# Designing an antibody Fv against thioredoxin

The target is thioredoxin from Paenibacillaceae: MLQEWKKEENDFVALYFYTPLCGTCKVGERMLEVVQVALPEVKIYKVNINLHVEWAHEWKIESVPCLVVVKGGKVVEKRYAMQSVGHLYELLKEKLG

The starting Fv, with heavy and light chains each numbered sequentially: VH: DVQLQESGPSLVKPSQTLSLTCSVTGDSIDRDYWSWIRKFPGNRLEYMGYVEDDGEAAYNPSLKSRISITRDTSKNQYYLDLNSVTTEDTATYYCANGAFDYWGQGTLVTVSA VL: DIVLTQSPATLSVTPGNSVSLSCRASQSVISFLHWYQQKSHESPRLLIKYASSRESGIPSRFRGRGRGTRFRLSINSVETEDFGMYFCQQTLQAPLTFGGGTKLEIK

A model of the two together, with the target as the first chain:
């Protein structure tokens, strides 16, 4: 189960932005749960935009779902298409570096 | 193919509880979010709240403790209860899925003495 | 609550002409603004999500644009089946809110 992000500092973090009332967000969350098991060294969190409107502005989230990867305090990936478990795994593994 | 259909009384007296059923076919209510929306005379729409696939619900604060949205997964139905109604609750009530791409036909409920 | 103000309240048009409907938000909703059509005796129908993305099956004459606080829905070459109510909706901040609607009617 992905945990809600509490805005703690991480050198490398993946943030999955979602809203309630979003069925495709539930699908992407399940994919990332599988990825989290396969890459336990990557911190993957979810963010409910309806409860954190200022974070949607801060991270410039245009629609949901949206995955944002932050490395060294900088956004290194922002994607709206989740595609597949395999694609997400390769993305996060590549960015981890 | 997902279909939603509202059912319930068309007339409710003030101070009573308005109770409506949404019957869902073509998908399981164990998935997605399931919403109630109402349209007042004069075409004003108000989002009322939802129940999600795990049974948790969330409500518009304007309805406070008057509203309850529940489900019965064995019947594939979800429900609206609105307590202590007044004439201001007269509206057409719709059920819809989370993405709002499937809506019921709507049911008019009049609150009148 | 985020208030959505739609204008004009009523818009009369001859079929074949084009129209533009306005939705203004009391504070920024980024692009979390959606458009619905509701014809007489029907339920609302989702047209445009996230300001500009047409829902599947929606004709290309419907186009949405805008960001932040100001949004427009354009209908090029209005057809007779397009008459009815149009609503905007924001989904950025709870509670979700709708605009007051624009009635599109035959001139």
């Amino acid at each position: 189960m992905l945990q809600e992000w509490k805005k703690e500092e991480n050198d490398f973090v993946a943030l999955y932005f979602y809203t309630p009332l979003c069925g495709t967000c539930k699908v992407g969350e399940r994919m990332l749960e599988v990825v989290q098991v396969a890459l336990p060294e990557v911190k993957i969190y979810k963010v409910n935009i309806n409860l954190h409107v200022e974070w949607a502005h801060e991270w410039k989230i245009e629609s949901v779902p949206c995955l944002v990867v932050v490395k060294g305090g900088k956004v290194v990936e922002k994607r709206y298409a989740m595609q597949s478990v395999g694609h997400l795994y390769e993305l996060l593994k590549e960015k981890l570096g | 193919d997902v279909q939603l259909q509202e059912s319930g009384p068309s007339l409710v007296k003030p101070s009573q509880t308005l109770s409506l059923t949404c019957s869902v076919t073509g998908d399981s209510i164990d998935r997605d979010y399931w919403s109630w929306i109402r349209k007042f005379p004069g075409n004003r729409l108000e989002y009322m709240g939802y129940v999600e696939d795990d049974g948790e619900a969330a409500y518009n604060p304007s309805l406070k403790s008057r509203i309850s949205i529940t489900r019965d997964t064995s019947k594939n139905q979800y429900y609206l209860d609105l307590n202590s109604v007044t004439t201001e609750d007269t509206a057409t009530y719709y059920c819809a899925n989370g993405a709002f791409d499937y809506w019921g036909q709507g049911t008019l409920v009049t609150v009148s003495a | 609550d985020i208030v959505l103000t739609q204008s004009p309240a009523t818009l009369s048009v001859t079929p074949g002409n084009s129209v533009s409907l306005s939705c203004r938000a009391s504070q920024s909703v980024i692009s979390f603004l959606h458009w619905y059509q509701q014809k007489s005796h029907e339920s609302p129908r989702l047209l445009i999500k996230y300001a500009s993305s047409r829902e599947s099956g929606i004709p290309s004459r419907f186009r949405g644009r805008g960001r932040g606080t100001r949004f427009r829905l354009s209908i090029n070459s209005v057809e007779t089946e397009d008459f009815g109510m149009y609503f905007c909706q924001q989904t950025l901040q709870a509670p979700l809110t709708f605009g007051g609607g624009t009635k599109l009617e035959i001139k």

All structures and effects described here are model predictions, and none has been checked by experiment.

## The light loops and the target's P20–K26 stretch

What does light A94L do to the starting design, our first reference? Predicted affinity stays about level. In CDR-L3, alanine only grazes target N50, whereas the longer leucine rests against it, and light Y50 also reaches target V64. The added contact brings no clear benefit, so the reference is unchanged.

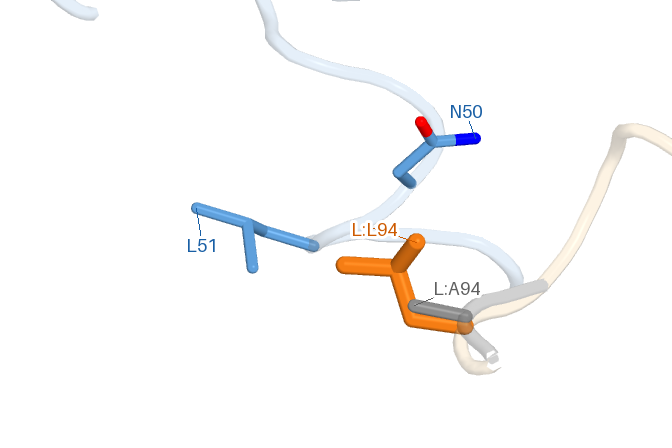
Light A94L beside target N50 and L51, with the old side chain in gray, the new one in orange and target residues in blue. In every panel, a dashed line is a polar contact in that particular model; the discussion ignores those that don't recur across predictions.

What happens when heavy Y33T replaces a CDR-H1 ring with a short side chain? Predicted affinity rises. Tyrosine lies against target P20, L21 and K26. Threonine still touches P20 and L21, but now hydrogen-bonds to the P20 backbone and to K26, while heavy E52 settles against P20. A compact hydroxyl-bearing residue probably fits the polar groups here better than a broad ring does. This mutant becomes the reference.

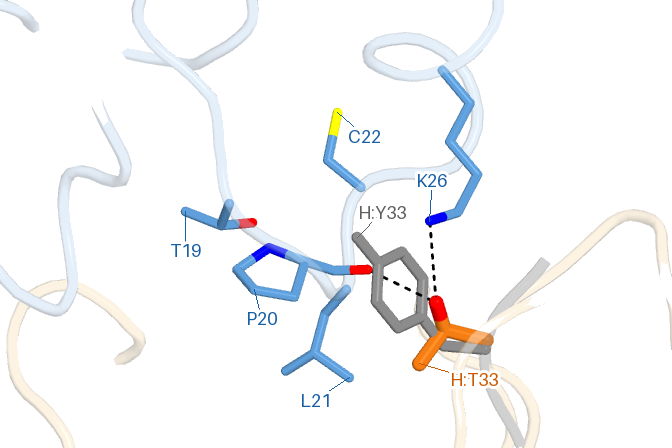
Heavy Y33T with target P20, L21 and K26.

How does an added hydroxyl in CDR-L1, light F32Y, fare? Predicted affinity hardly moves. Phenylalanine covers the target loop from I61 to V64. Tyrosine forms hydrogen bonds to the I61 and S63 backbone but gives up contact with V64. Burying a hydroxyl means stripping water from it, which may cancel the value of its bonds. Phenylalanine stays.

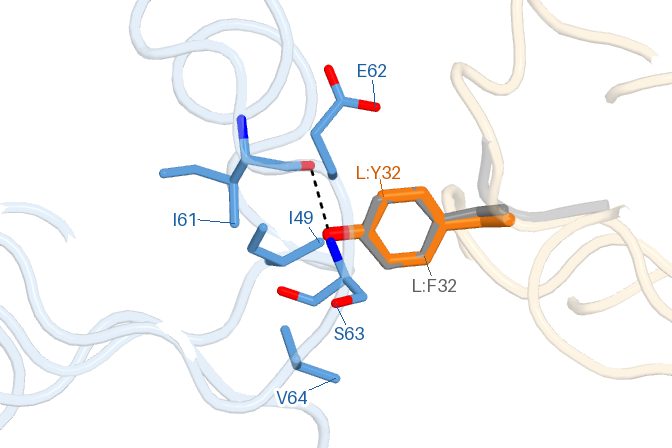
Light F32Y with the target loop from I61 to V64.

What follows from pairing heavy Y50N with heavy D53G in CDR-H2? Predicted affinity falls sharply. Heavy Y50 covers target P20 and L21, but asparagine reaches only L21. Heavy D53 forms a salt bridge with target K26, which glycine cannot replace, and heavy E52 also slips off P20. Both nonpolar cover and charge pairing are lost, so the blame cannot be divided. Neither substitution is kept.

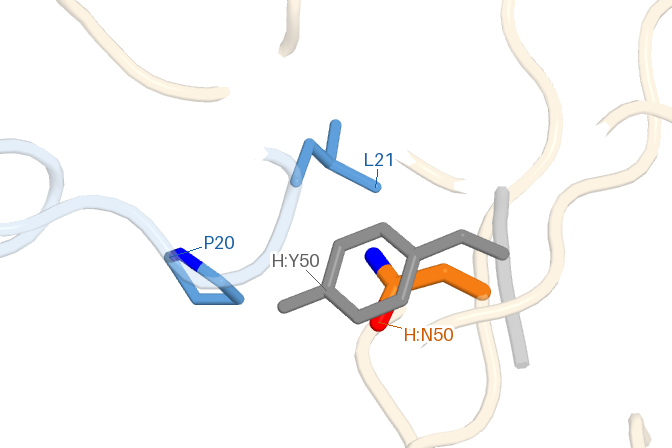
Heavy Y50N with target P20 and L21.

What about light I30G in CDR-L1, together with light S53T in CDR-L2? There is little change in predicted affinity. Isoleucine sits against target A56, H57 and E62, while glycine merely brushes H57. Light position 53 makes no lasting contact with either side chain. The contacts do not explain why losing the isoleucine costs so little, and the reference stands.

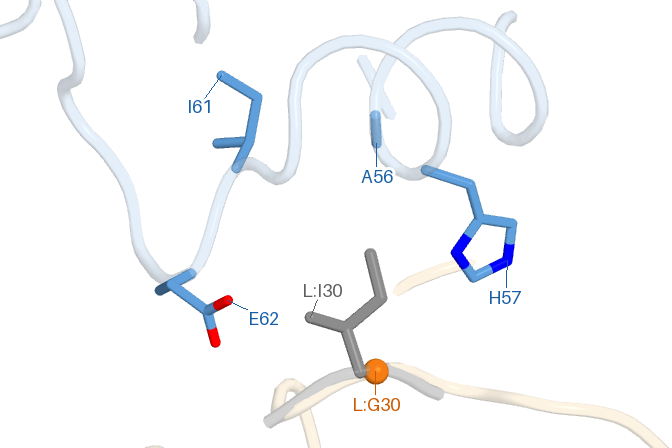
Light I30G with target A56, H57 and E62.

How does the design respond to heavy E52I in CDR-H2? Predicted affinity drops. Glutamate lies against target P20 and forms a salt bridge with K26, whereas isoleucine scarcely reaches either. Removing a negative partner from the positive lysine, with no new packing in return, is the likely cost. Glutamate is retained.

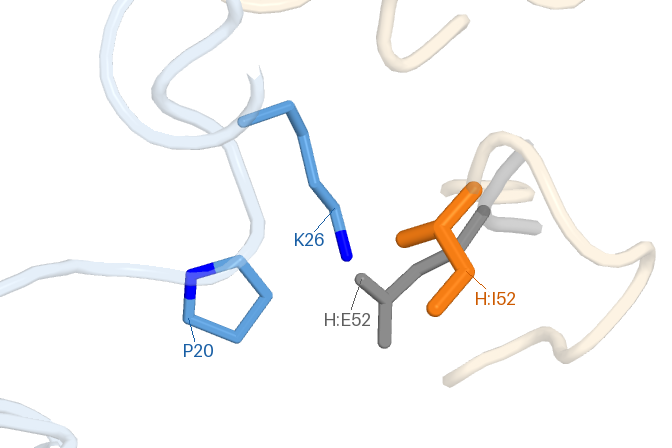
Heavy E52I with target P20 and K26.

## The third loops and the contacts at L21 and H57

What comes of combining heavy A99G in CDR-H3 with light L96P in CDR-L3? The mutant gains predicted affinity. Heavy A99 only skims target L21, but glycine makes a backbone-to-backbone hydrogen bond with it. Meanwhile, proline at light 96 largely gives up the leucine's contact with L21. Smaller residues may let the target loop sit closer, though neither substitution is tested alone. Both enter the reference.

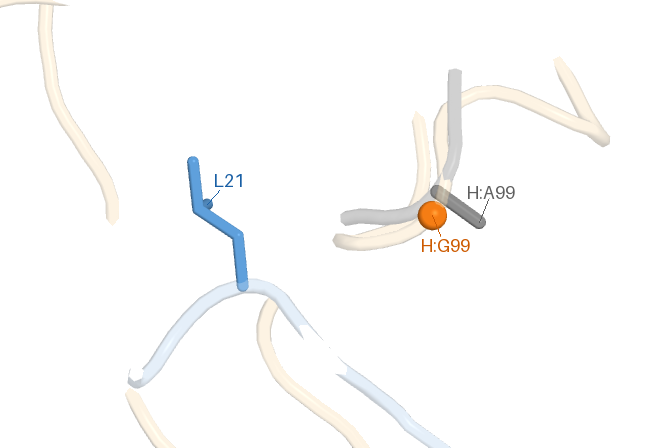
Heavy A99G with target L21.

Suppose that glycine now changes through heavy G99N, alongside light I30P: what then? Predicted affinity declines. Asparagine keeps the backbone bond to target L21 and adds a hydrogen bond to the G23 backbone. Proline retains target H57 and E62 but loses A56, and light L92 picks up target I49. Either substitution could strain its loop, but the contacts do not single out a cause. The pair is dropped.

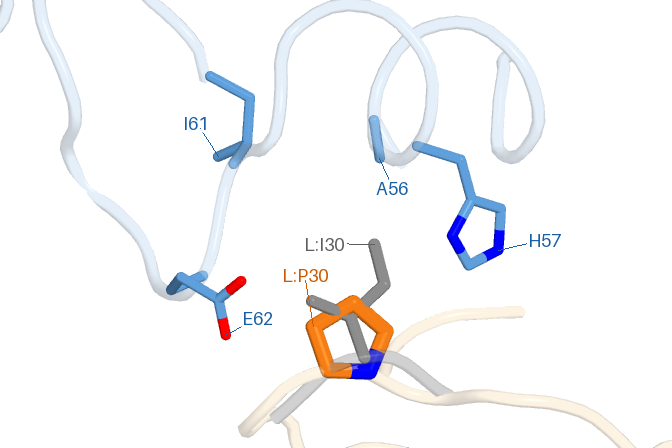
Light I30P with target A56, H57 and E62.

What is the effect of heavy F100M in CDR-H3? Predicted affinity is essentially unchanged. Phenylalanine presses on target L21, while the flexible methionine hardly meets it. Heavy Y47 and Y50 also cover L21, which may make this particular contact easier to spare. The reference keeps phenylalanine.

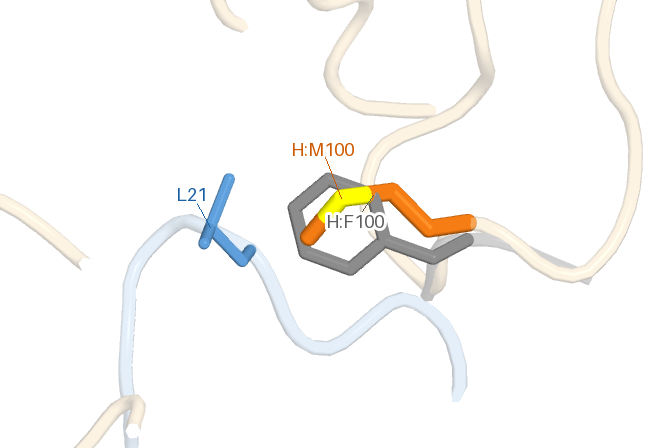
Heavy F100M with target L21.

Where does an aromatic ring in CDR-L1, light I30F, lead? Predicted affinity falls steeply. Phenylalanine keeps the isoleucine's contacts with target A56 and H57 but loses E62, and light Y50 gains target V64. Glycine lacks the E62 contact too, and its mutant holds level, so that loss is a weak explanation. More likely, the rigid ring fits poorly where the target helix runs into a loop. Isoleucine remains.

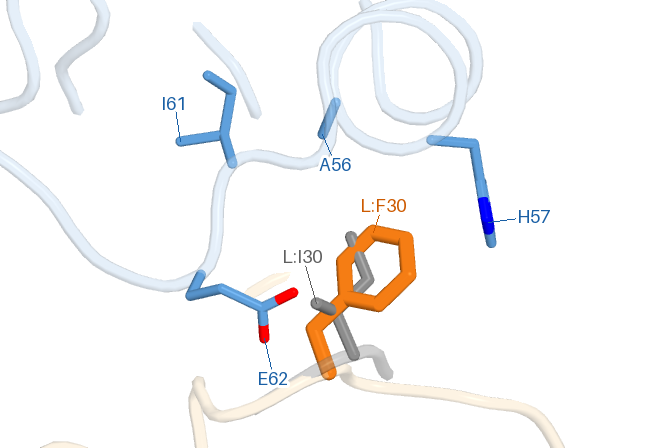
Light I30F with target A56, H57 and E62.

And if heavy G98T adds a side chain to CDR-H3? The result is lower predicted affinity. Glycine is only just in touch with target L21, whereas threonine meets L21, C22 and G23. However, heavy T33 and E52 both lose their packing on target P20. The added bulk seems to nudge the target loop away from its other partners, and the substitution is set aside.

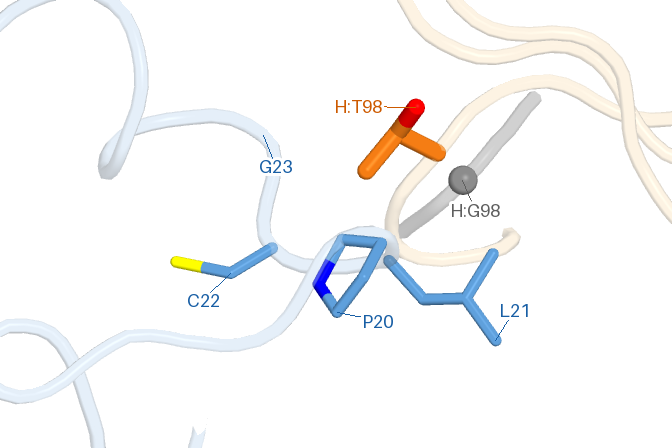
Heavy G98T with target L21, C22 and G23.

## Around the target's N50–H57 helix

How do heavy A57T in CDR-H2 and light I30L in CDR-L1 work together? Predicted affinity holds steady. Heavy position 57 has no stable contact before or after. Leucine keeps target A56 and H57 and lets go of E62, while the backbone of light S31 gains a hydrogen bond to E62. One aliphatic side chain appears able to stand in for another here, but the reference does not change.

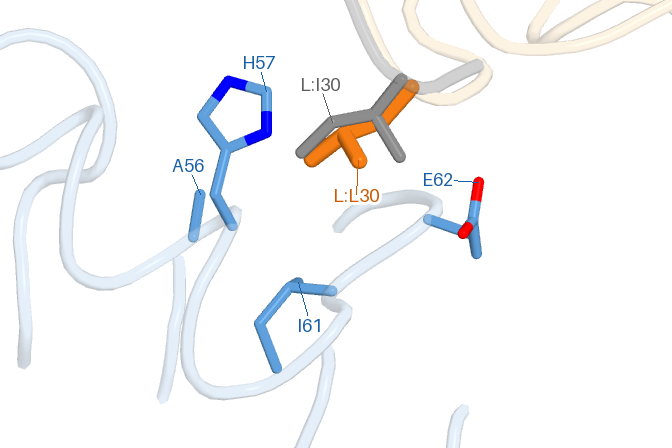
Light I30L with target A56, H57 and E62.

What does a polar residue do at that position, as in light I30Q? Predicted affinity goes down. In place of isoleucine's broader packing, glutamine leans on target H57 and hydrogen-bonds to it, including its backbone, and to the I61 backbone. The salt bridge between light R67, in the framework, and target E62 disappears. The new bonds probably fail to repay that loss and the cost of burying an amide. Glutamine is not adopted.

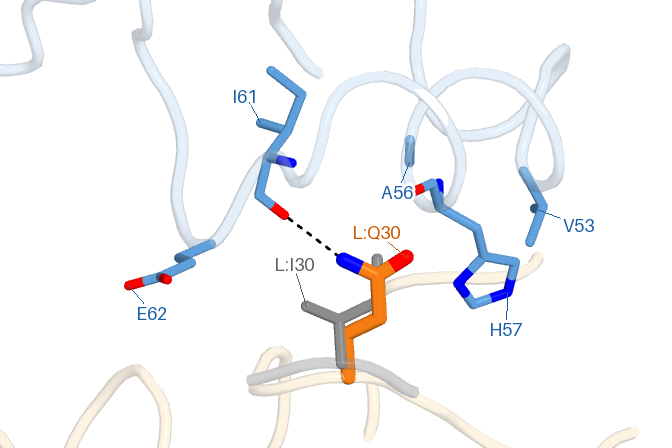
Light I30Q with target H57, I61 and E62.

What changes with light S28N, nearby in CDR-L1? Predicted affinity remains much the same. Serine makes only a glancing contact with target H57, and asparagine a fuller one. Elsewhere, heavy R31 comes close to target R30, bringing positive charges together. These effects may offset each other, or both may be minor. Serine stays.

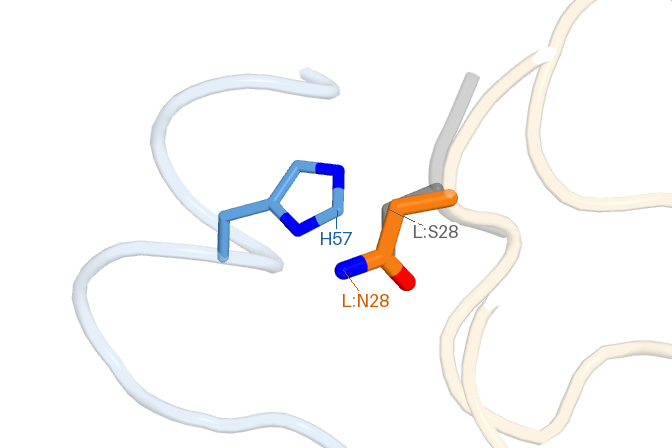
Light S28N with target H57.

How does light I30Y in CDR-L1 fare when joined by light T91V in CDR-L3? There is a large fall in predicted affinity. Like phenylalanine, tyrosine touches target A56 and H57 but not E62. Valine preserves threonine's hydrogen bond to target N50, since that bond comes from the binder's backbone. Light Y50 gains target V64, and heavy G99 loses its bond to L21. The resemblance to light I30F points to the ring, although valine may contribute. Neither is carried forward.

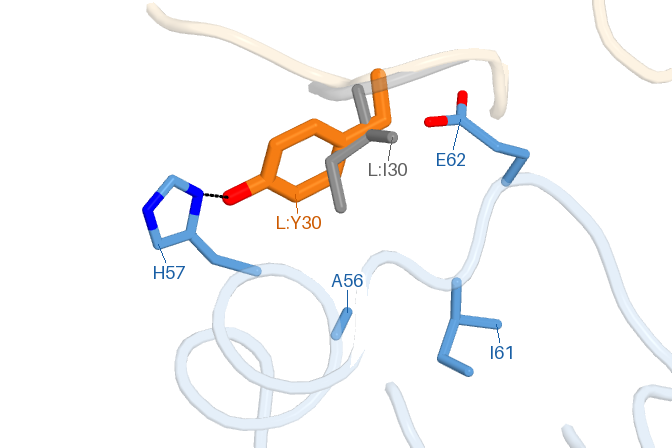
Light I30Y with target A56, H57 and E62.

What does light A94L do in the current reference? This time, predicted affinity rises. Leucine again turns a faint touch on target N50 into packing, while the backbone bond between heavy G99 and target L21 is lost. The same substitution is neutral in the starting design, so the background appears to matter. Nearby light P96 might present the leucine differently, but the contacts do not settle this. The mutant becomes the reference.

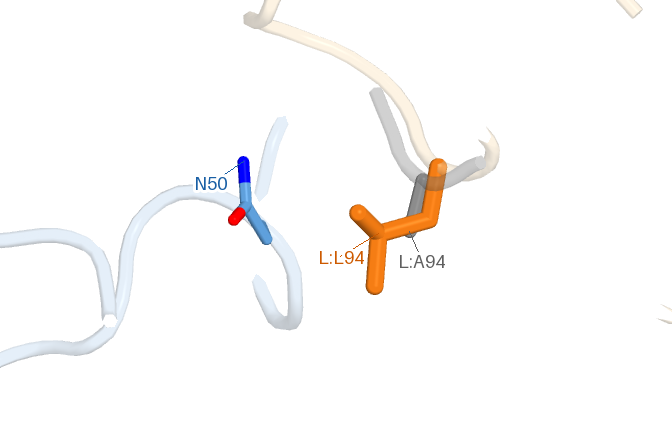
Light A94L with target N50.

## What this target asks of a binder

The best design carries heavy Y33T and A99G with light A94L and L96P. Its predicted affinity is far above that of the start, and its interface is modelled with confidence.

Its sequence is: VH: DVQLQESGPSLVKPSQTLSLTCSVTGDSIDRDTWSWIRKFPGNRLEYMGYVEDDGEAAYNPSLKSRISITRDTSKNQYYLDLNSVTTEDTATYYCANGGFDYWGQGTLVTVSA VL: DIVLTQSPATLSVTPGNSVSLSCRASQSVISFLHWYQQKSHESPRLLIKYASSRESGIPSRFRGRGRGTRFRLSINSVETEDFGMYFCQQTLQLPPTFGGGTKLEIK

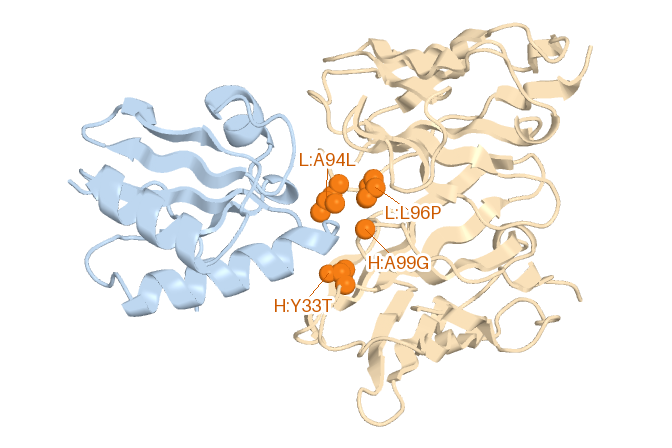
The whole final complex, with the target in pale blue, the binder in pale orange and side chains that differ from the start as orange spheres.

Around target P20 and L21, the predictions favor aromatic cover from heavy Y47, Y50 and F100, although methionine is tolerated at 100. They prefer a small polar threonine at heavy 33, which still bonds to the P20 backbone in the final design. Glycine suits heavy 98, and glycine at heavy 99 does well when paired with proline at light 96. Target K26 is best met by the acidic heavy E52 and D53.

On the light side, the modelled interface rests on F32 against the target's I61–V64 loop, with S31 and the positive R67 engaging target E62. Light T91 and L92 hold target N50 through their backbones, and leucine at light 94 adds useful packing in this background. Light 30 takes isoleucine or leucine, and a mutant with glycine there also holds level.

The predictions argue against aromatic rings or glutamine at light 30, added bulk at heavy 98, and removing the acidic partners of target K26. Extra hydrogen bonds or packing are not reliably favored, especially when they displace contacts the binder already makes.